Designing a minibinder against a DUF2520 domain-containing protein

A site that mixes exposed backbone, charged side chains and small hydrophobic patches poses an awkward chemical problem: a binder must replace the water around the polar groups while still fitting closely against the nonpolar ones. Here that site belongs to a DUF2520 domain-containing protein, and the binder is a 90-residue minibinder. All structures and outcomes below come from computation, and none has been tested experimentally.

Target sequence: MNRVVIIGSGNLAEALARALAAARGLQLVQIHARNEERGREVARIAGCAWSGDPAALAPADLYLIAVSDRAVAEVAERLPIPHGAAVAHTAGSVPMEAIPAKFARRGVFYPMQTFTKGRAVDFRPIPIFLEASTPELLAELEEVAQRLSDRVIPADSERRSKIHLAAVFACNFANHMYALGEEIARSAGLDFDVLRALVAETAAKACDAASPRDVQTGPAVRGDRTTQERHEALIADPRMKEIYQTISQNIWETSRKI

Starting binder sequence: MYTFEENFEKAVDAYADYADEDEILEVYREFARANGYKATLAAAIKILNFFDSYIENNGVSLEFLDFDSEDFDDLLEAFEEFLDEKIERR

Backbone model:
């Protein structure tokens, strides 16, 4: 398994295209995407051909479907992918079975990361979660993934659901805390710029530690009720106050289990 | 510079081709900004929900939609009505 087609033109497709183009023993033969402008840009970055015409879909050993979750099943059904080829989607929350059963060699090739347009990404620390219809295909997908990442992990639909939940806390909820911090800073006549270095350092410390629990700071981990009460008095929105209280309590409880 | 219809075609393409929903939502914010609407995250989510709802209710494929088809014209007309009713002007 060494010839790859990527279907899609978003930031994930770009990141995969860069990584596959740089990987030894793999050949990215085509970017297939309906969006011509973005599709050609991704193909140029990777040094391969672009096609938007289903009839011009290139022959390959592996077809990576890097489209929206909503489009996975229809793309797999309607593109003229050879039935003997390996077909994998890249969506963490989509079952492997969204790829039609006519493909005996189907799987999931899920890199767990948020990707930014035009930003080169080091894939080595990014986990790639794999599922495959057969053990033989799983081994083939593992070889492809290992050329991109140091963290290749088998995961079925149930395991990926737990992984997705972990990511919601680590990424989506973390970002929401930054947005709440911005709101408080604005109430003091400041903007988010005053928080940017703190946000970056918070993430760096969590990543450098053996556990984020080991680097938890603030009044909650110290049991400083006086500071907490003063903060709560500054919060006008009852929902934000509830969030402050709930998270503070959980930090305190978690810190006592060290 | 892109026309309204060209921006709409980009919105349809993003729905089909982009794995990351945040990226799709950014295209929808750009659409709103370019066409005289408020470019909020809430507006982008309403646009995404419009496409989800339209596909479910009408059985239309955005992934294989021909921009010269009656299906495209029908979608565009429904979208214009949705914008006028649901999305706040700047």
């Amino acid at each position: 398994m060494n010839r790859v087609v990527i279907i899609g033109s978003g930031n994930l497709a770009e990141a995969l295209a860069r990584a596959l183009a740089a990987a030894r023993g793999l050949q990215l033969v085509q970017i297939h995407a309906r969006n011509e402008e973005r599709g050609r840009e991704v193909a140029r970055i990777a040094g391969c051909a672009w096609s938007g015409d289903p009839a011009a879909l290139a022959p390959a050993d592996l077809y990576l479907i890097a489209v929206s979750d909503r489009a996975v099943a229809e793309v797999a059904e309607r593109l003229p992918i050879p039935h003997g080829a390996a077909v994998a989607h890249t969506a963490g929350s989509v079952p492997m079975e969204a790829i039609p059963a006519k493909f005996a060699r189907r799987g999931v090739f899920y890199p767990m990361q948020t990707f930014t347009k035009g930003r080169a990404v080091d894939f080595r620390p990014i986990p790639i979660f794999l599922e495959a219809s057969t053990p033989e295909l799983l081994a083939e997908l593992e070889e492809v993934a290992q050329r991109l990442s140091d963290r290749v992990i088998p995961a079925d639909s149930e395991r990926r659901s737990k992984i997705h939940l972990a990511a919601v806390f680590a990424c989506n909820f973390a970002n929401h805390m930054y947005a709440l911090g911005e709101e408080i800073a604005r109430s003091a006549g400041l903007d988010f710029d005053v928080l940017r270095a703190l946000v970056a350092e918070t993430a760096a410390k969590a990543c450098d530690a053996a556990s984020p629990r080991d680097v938890q700071t603030g009044p909650a981990v110290r049991g400083d009720r006086t500071t907490q009460e003063r903060h709560e008095a500054l919060i006008a929105d009852p929902r934000m106050k509830e969030i402050y209280q709930t998270i503070s309590q959980n930090i305190w409880e978690t810190s006592r289990k060290i | 510079m892109y026309t309204f219809e060209e921006n709409f075609e980009k919105a349809v393409d993003a729905y089909a081709d982009y794995a990351d929903e945040d990226e799709i939502l950014e295209v929808y914010r750009e659409f709103a900004r370019a066409n005289g609407y408020k470019a909020t995250l809430a507006a982008a989510i309403k646009i995404l929900n419009f496409f989800d709802s339209y596909i479910e209710n009408n059985g239309v494929s955005l992934e294989f939609l021909d921009f010269d088809s009656e299906d495209f014209d029908d979608l565009l007309e429904a979208f214009e009505e949705f914008l006028d009713e649901k999305i706040e002007r700047r």

In the starting model, the end of the binder's first helix and the loop after it lie against the target loops carrying Ser9, Arg34 and Ser68. A later binder loop, around residues 61 to 67, reaches Arg34 and the target helix bearing Glu74 and Arg78. Each round makes one change to the parent, meaning the best design so far.

Round 1 makes A43S in the binder's third helix, where Ala43 has no lasting contact with the target. The variant's engagement with the target likely remains steady. Ser43 makes no lasting contact either. Elsewhere, the backbone bond from binder Asp17 to target Ser9 and the contact of binder Ala19 with target Val67 drop out, at no apparent cost. The parent stays.

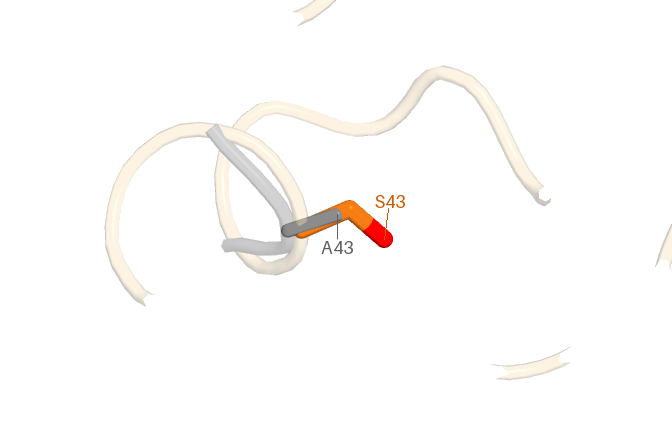
A43S, with the old side chain in gray and the new one in orange; target residues, blue in these close-ups, are too distant to be drawn here. Here and below, any dashes link polar atoms that lie close in one sampled model; only those that persist from model to model count as bonds in the text.

Round 2 tries Y18F. Binder Tyr18, in the loop after the first helix, rests against target Ser9, Gly10 and Arg38 and shares a backbone hydrogen bond with Ser68. According to the prediction, the variant binds no differently from the parent. Phe18 keeps all these contacts, suggesting that the ring and backbone do the work and the hydroxyl is dispensable. Tyr18 is retained.

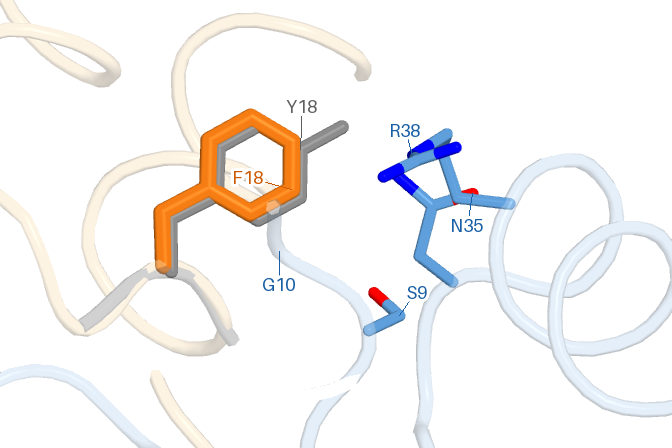
Y18F beside target Ser9, Gly10, Asn35 and Arg38.

Round 3 tests D17F at the end of the first helix. Binder Asp17 hydrogen bonds to target Ser9, including a backbone-to-backbone link, bonds to the backbone of Arg34 and Asn35, and touches Ala33. D17F behaves in the model as a binder equivalent to the parent. Phe17 keeps only the backbone link to Ser9 and leans on target Arg34 and Val67, while binder Asp13 gains a hydrogen bond to target Asn35. New nonpolar contact may offset the lost polar bonds. The change is not kept.

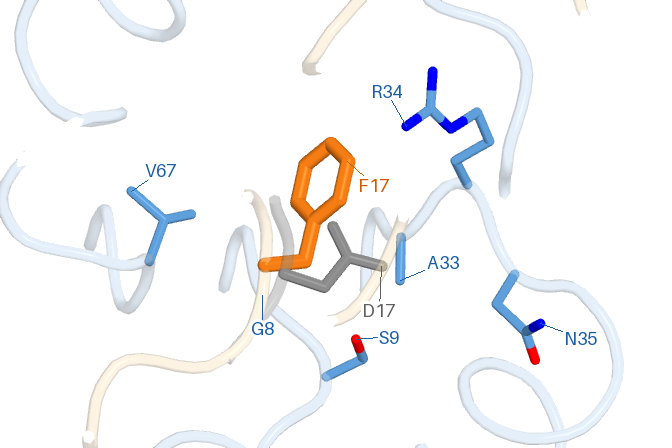
D17F among target Gly8, Ser9, Ala33, Arg34, Asn35 and Val67.

Round 4 introduces A19Y in the adjoining loop, where binder Ala19 sits against target Leu12 and Val67. Predicted recognition of the target is poorer. Tyr19 still touches Leu12 and reaches Thr90 and Ala91 but leaves Val67. Binder Asp17 loses its backbone bond to target Ser9, and binder Tyr18 loses target Arg38. The ring is probably too bulky to let the loop settle as before, and Ala19 stays.

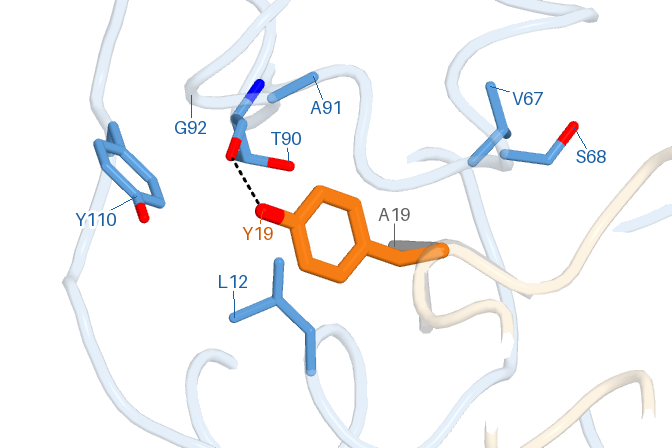
A19Y near target Leu12, Val67, Ser68, Thr90, Ala91, Gly92 and Tyr110.

Round 5 makes F64L in the later loop. Binder Phe64 lies across target Glu74, Val75, Arg78 and Leu79. The variant's engagement with the target likely fades. Leu64 touches only Arg78, so a smaller aliphatic side chain seems unable to cover the patch that the flat ring spans. The parent keeps Phe64.

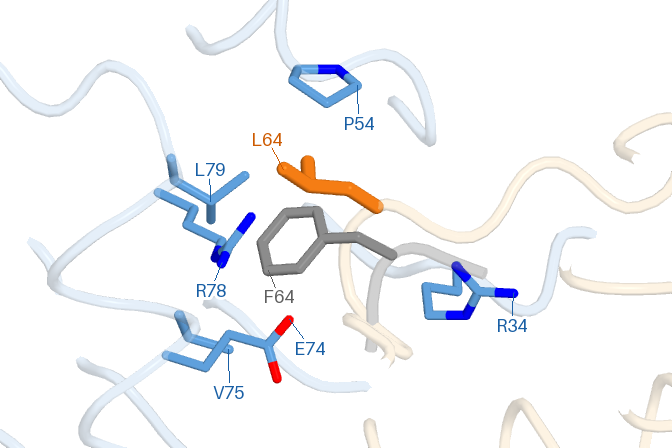
F64L with target Arg34, Pro54, Glu74, Val75, Arg78 and Leu79.

Round 6 tries D20E at a binder loop residue that only grazes target Phe115. The prediction has the variant binding about as well as the parent. With its extra methylene, Glu20 rests against Phe115 and hydrogen bonds to its backbone. These contacts may be too peripheral to repay the cost of ordering a longer side chain. Asp20 stays.

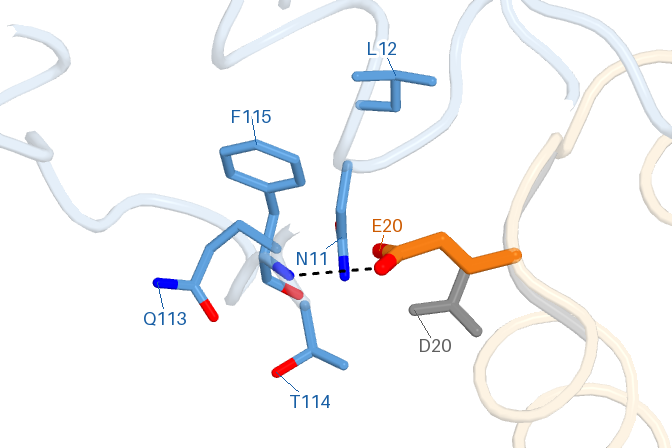
D20E near target Asn11, Leu12, Gln113, Thr114 and Phe115.

Round 7 tests E23Y in the second helix. Binder Glu23 lies against target Gly10 and Asn11 and hydrogen bonds to the Asn11 backbone. E23Y is modelled as a compromised binder. Tyr23 touches Gly10, Arg38 and Lys117 but gives up Asn11, and the binder shifts on the target. Despite some new contacts, binder Tyr2, Asp13 and Tyr15 lose interactions with target Glu37, Arg34 and Ser68, respectively. A carboxylate is a good acceptor for exposed backbone NH groups, and replacing it with a bulky ring plausibly removes an anchor. The change is dropped.

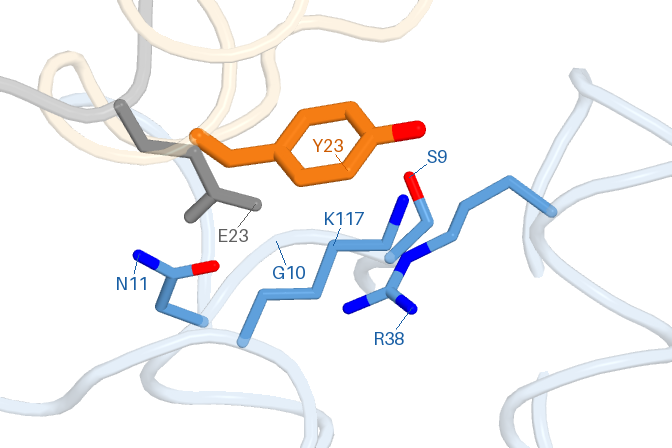
E23Y beside target Ser9, Gly10, Asn11, Arg38 and Lys117.

Round 8 introduces D52Q in the third helix, where binder Asp52 lies against target Arg70 and forms a salt bridge with it. Predicted recognition of the target is intact. Gln52 hardly reaches Arg70, and binder Leu48 also loses touch with it. The salt bridge appears to contribute little, perhaps because binder Glu21 also pairs with this arginine. The parent is unchanged.

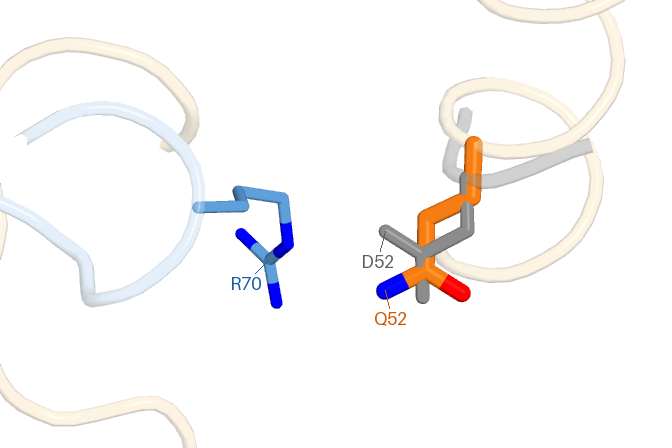
D52Q and target Arg70.

Round 9 makes E63L in the later loop. Binder Glu63 touches target Ala71 and Val75, and its backbone hydrogen bonds to Arg34. The variant's engagement with the target likely intensifies. Leu63 keeps the backbone bond and lies against Ala71 and Glu74, while binder Phe64 gains contact with target Pro54. Binder Tyr15 loses its backbone bond to target Ser68, and binder Asp52 its close fit against target Arg70. Leucine probably suits this largely nonpolar spot better, and it removes a negative charge near target Glu74. The E63L variant becomes the parent.

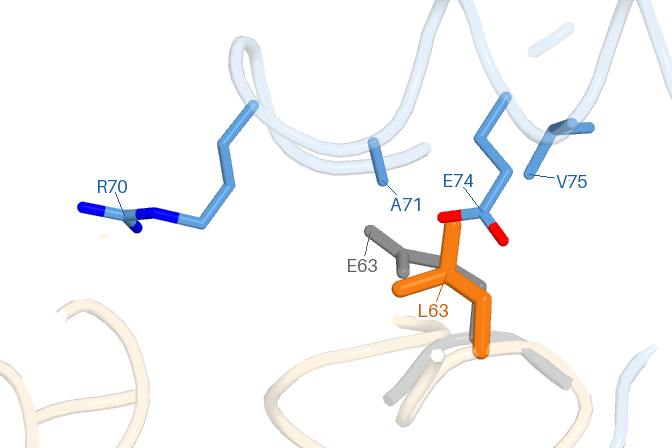
E63L against target Arg70, Ala71, Glu74 and Val75.

Round 10 tries K10R in the first helix, where binder Lys10 forms a salt bridge with target Glu37. According to the prediction, the variant binds much as the parent does. Arg10 makes the same bridge, so either positive side chain seems to serve. Lys10 is retained.

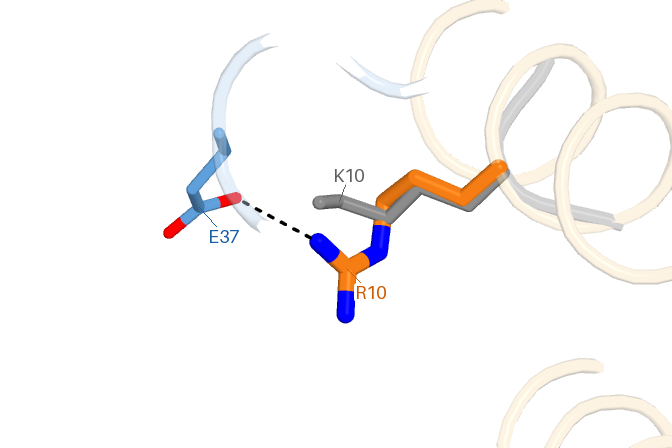
K10R and target Glu37.

Round 11 tests A16D near the end of the first helix, where binder Ala16 touches target Arg34. A16D behaves as a weaker binder in the model. Asp16 leaves Arg34, touches Ala71 and makes backbone hydrogen bonds with Ser68, and binder Tyr15 bonds to target Ser68 and Arg70. However, binder Asp13 no longer lies against target Arg34, and binder Asp17 loses both target Ala33 and its bond to the Arg34 backbone. The added carboxylate forms no salt bridge and likely unsettles the fit around that arginine. It is not carried forward.

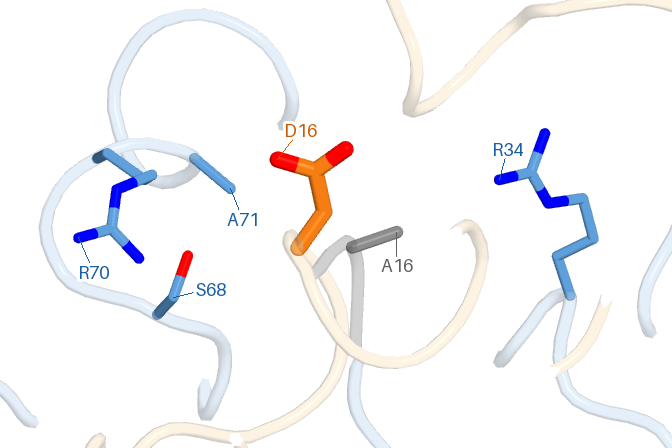
A16D among target Arg34, Ser68, Arg70 and Ala71.

Round 12 introduces E21Q in the second helix, where binder Glu21 forms a salt bridge with target Arg70. Recognition of the target is predicted to hold level. Gln21 hydrogen bonds to Arg70 instead, and binder Asp13 gains a bond to target Asn35. A neutral polar partner appears sufficient here. The parent keeps Glu21.

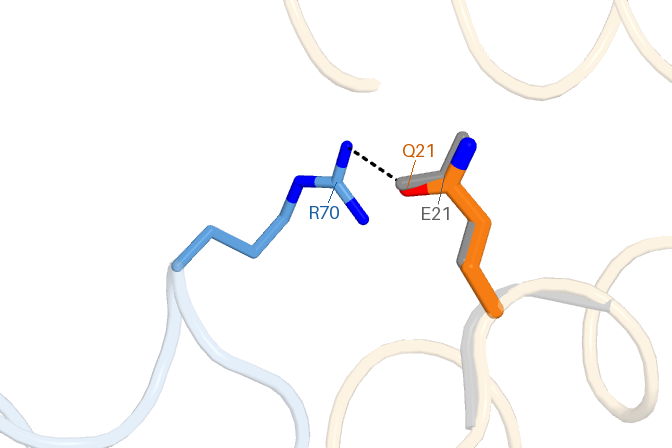
E21Q and target Arg70.

Round 13 makes A16V, again replacing the binder alanine that touches target Arg34. The variant's engagement with the target likely strengthens. Val16 stays against Arg34 and adds a backbone hydrogen bond with Ser68. Binder Tyr15 regains its own backbone bond to Ser68, and binder Asp13 and Leu62 bond to target Asn35 and Arg34, respectively. The later loop resettles, with Leu63 leaving target Ala71 and Phe64 leaving target Glu74 and Leu79. Since Asp16 also reaches Ser68, that bond alone cannot explain the gain. More likely, a compact nonpolar side chain allows it while preserving the fit against Arg34. The variant, carrying E63L+A16V, becomes the parent.

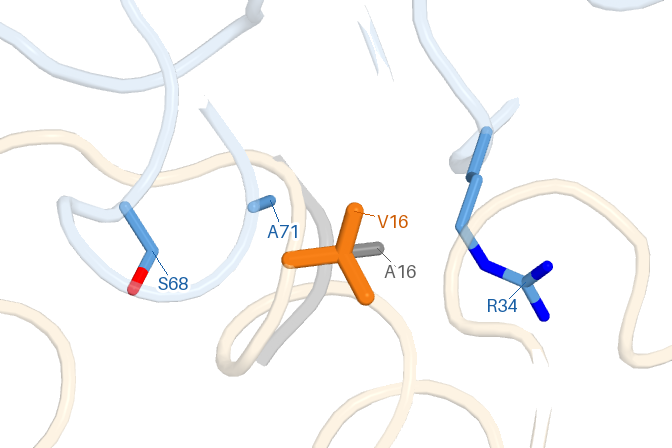
A16V among target Arg34, Ser68 and Ala71.

Round 14 tries E9K in the first helix, where binder Glu9 has no stable contact with the target. The prediction puts the variant on a par with the parent. Lys9 also makes no stable contact, and neighbouring Lys10 loses its salt bridge with target Glu37, which suggests that the bridge is not essential. Glu9 stays.

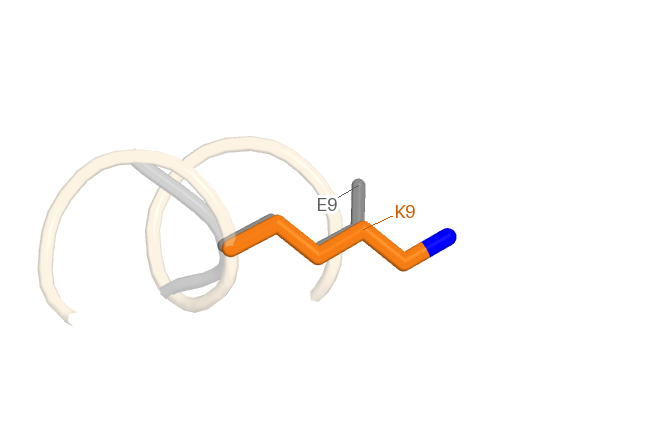
E9K, with no target residue near enough to be drawn.

Round 15 tests S61D in the later loop, where binder Ser61 hydrogen bonds to target Glu74 and Arg78. S61D is predicted to be a compromised binder. Asp61 forms a salt bridge with Arg78 but places its negative charge close to Glu74. A hydroxyl can both donate and accept hydrogen bonds, which suits these oppositely charged neighbours, whereas repulsion from Glu74 probably outweighs the new bridge. Ser61 stays.

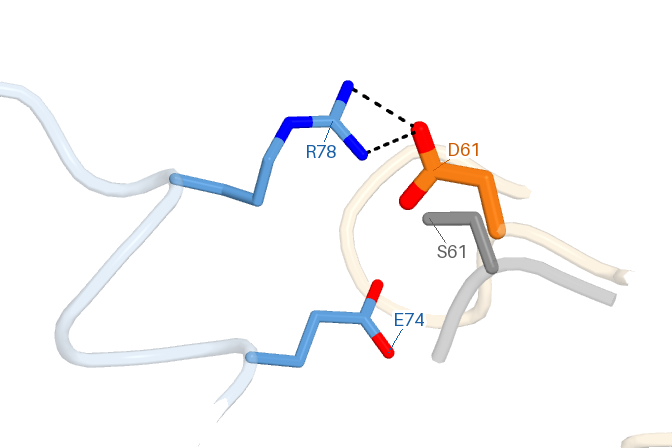
S61D beside target Glu74 and Arg78.

The best design overall is E63L+A16V. It is predicted to bind far better than the starting design, and its interface is modelled with confidence. In that model, binder Leu63 lies against target Glu74, Arg78 and Leu79, with binder Phe64 against target Pro54 and Arg78.

Final binder sequence: MYTFEENFEKAVDAYVDYADEDEILEVYREFARANGYKATLAAAIKILNFFDSYIENNGVSLLFLDFDSEDFDDLLEAFEEFLDEKIERR

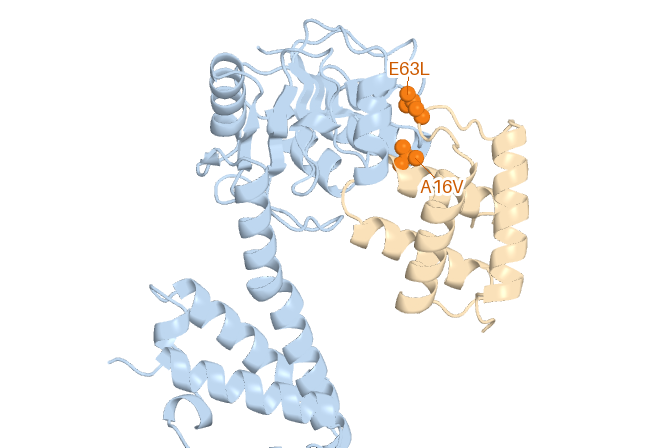
The final complex, with the target in pale blue, the binder in pale orange and the side chains that differ from the start as orange spheres.

For this target, the predictions favor an interface carried by binder residues 15 to 19, supported by Glu23, and by the loop at 61 to 65. The first segment bonds through its backbone to target Ser9 and Ser68. It does best with a compact nonpolar valine at 16 against target Arg34 and a small residue at 19 against target Leu12. Either tyrosine or phenylalanine serves at 18, and aspartate or phenylalanine at 17. Glutamate at 23 suits the backbone of target Asn11. In the later loop, the favored side chains are a neutral hydroxyl at 61, leucine at 63 and an aromatic ring at 64, facing the target helix from Glu74 to Leu79.

The models argue against bulky rings at 19 and 23, a smaller side chain at 64, and negative charge at 16, 61 or 63. The salt bridges to target Glu37 and Arg70 each appear expendable when lost singly, so close fit and well-matched hydrogen bonds look more valuable here than added charge pairs.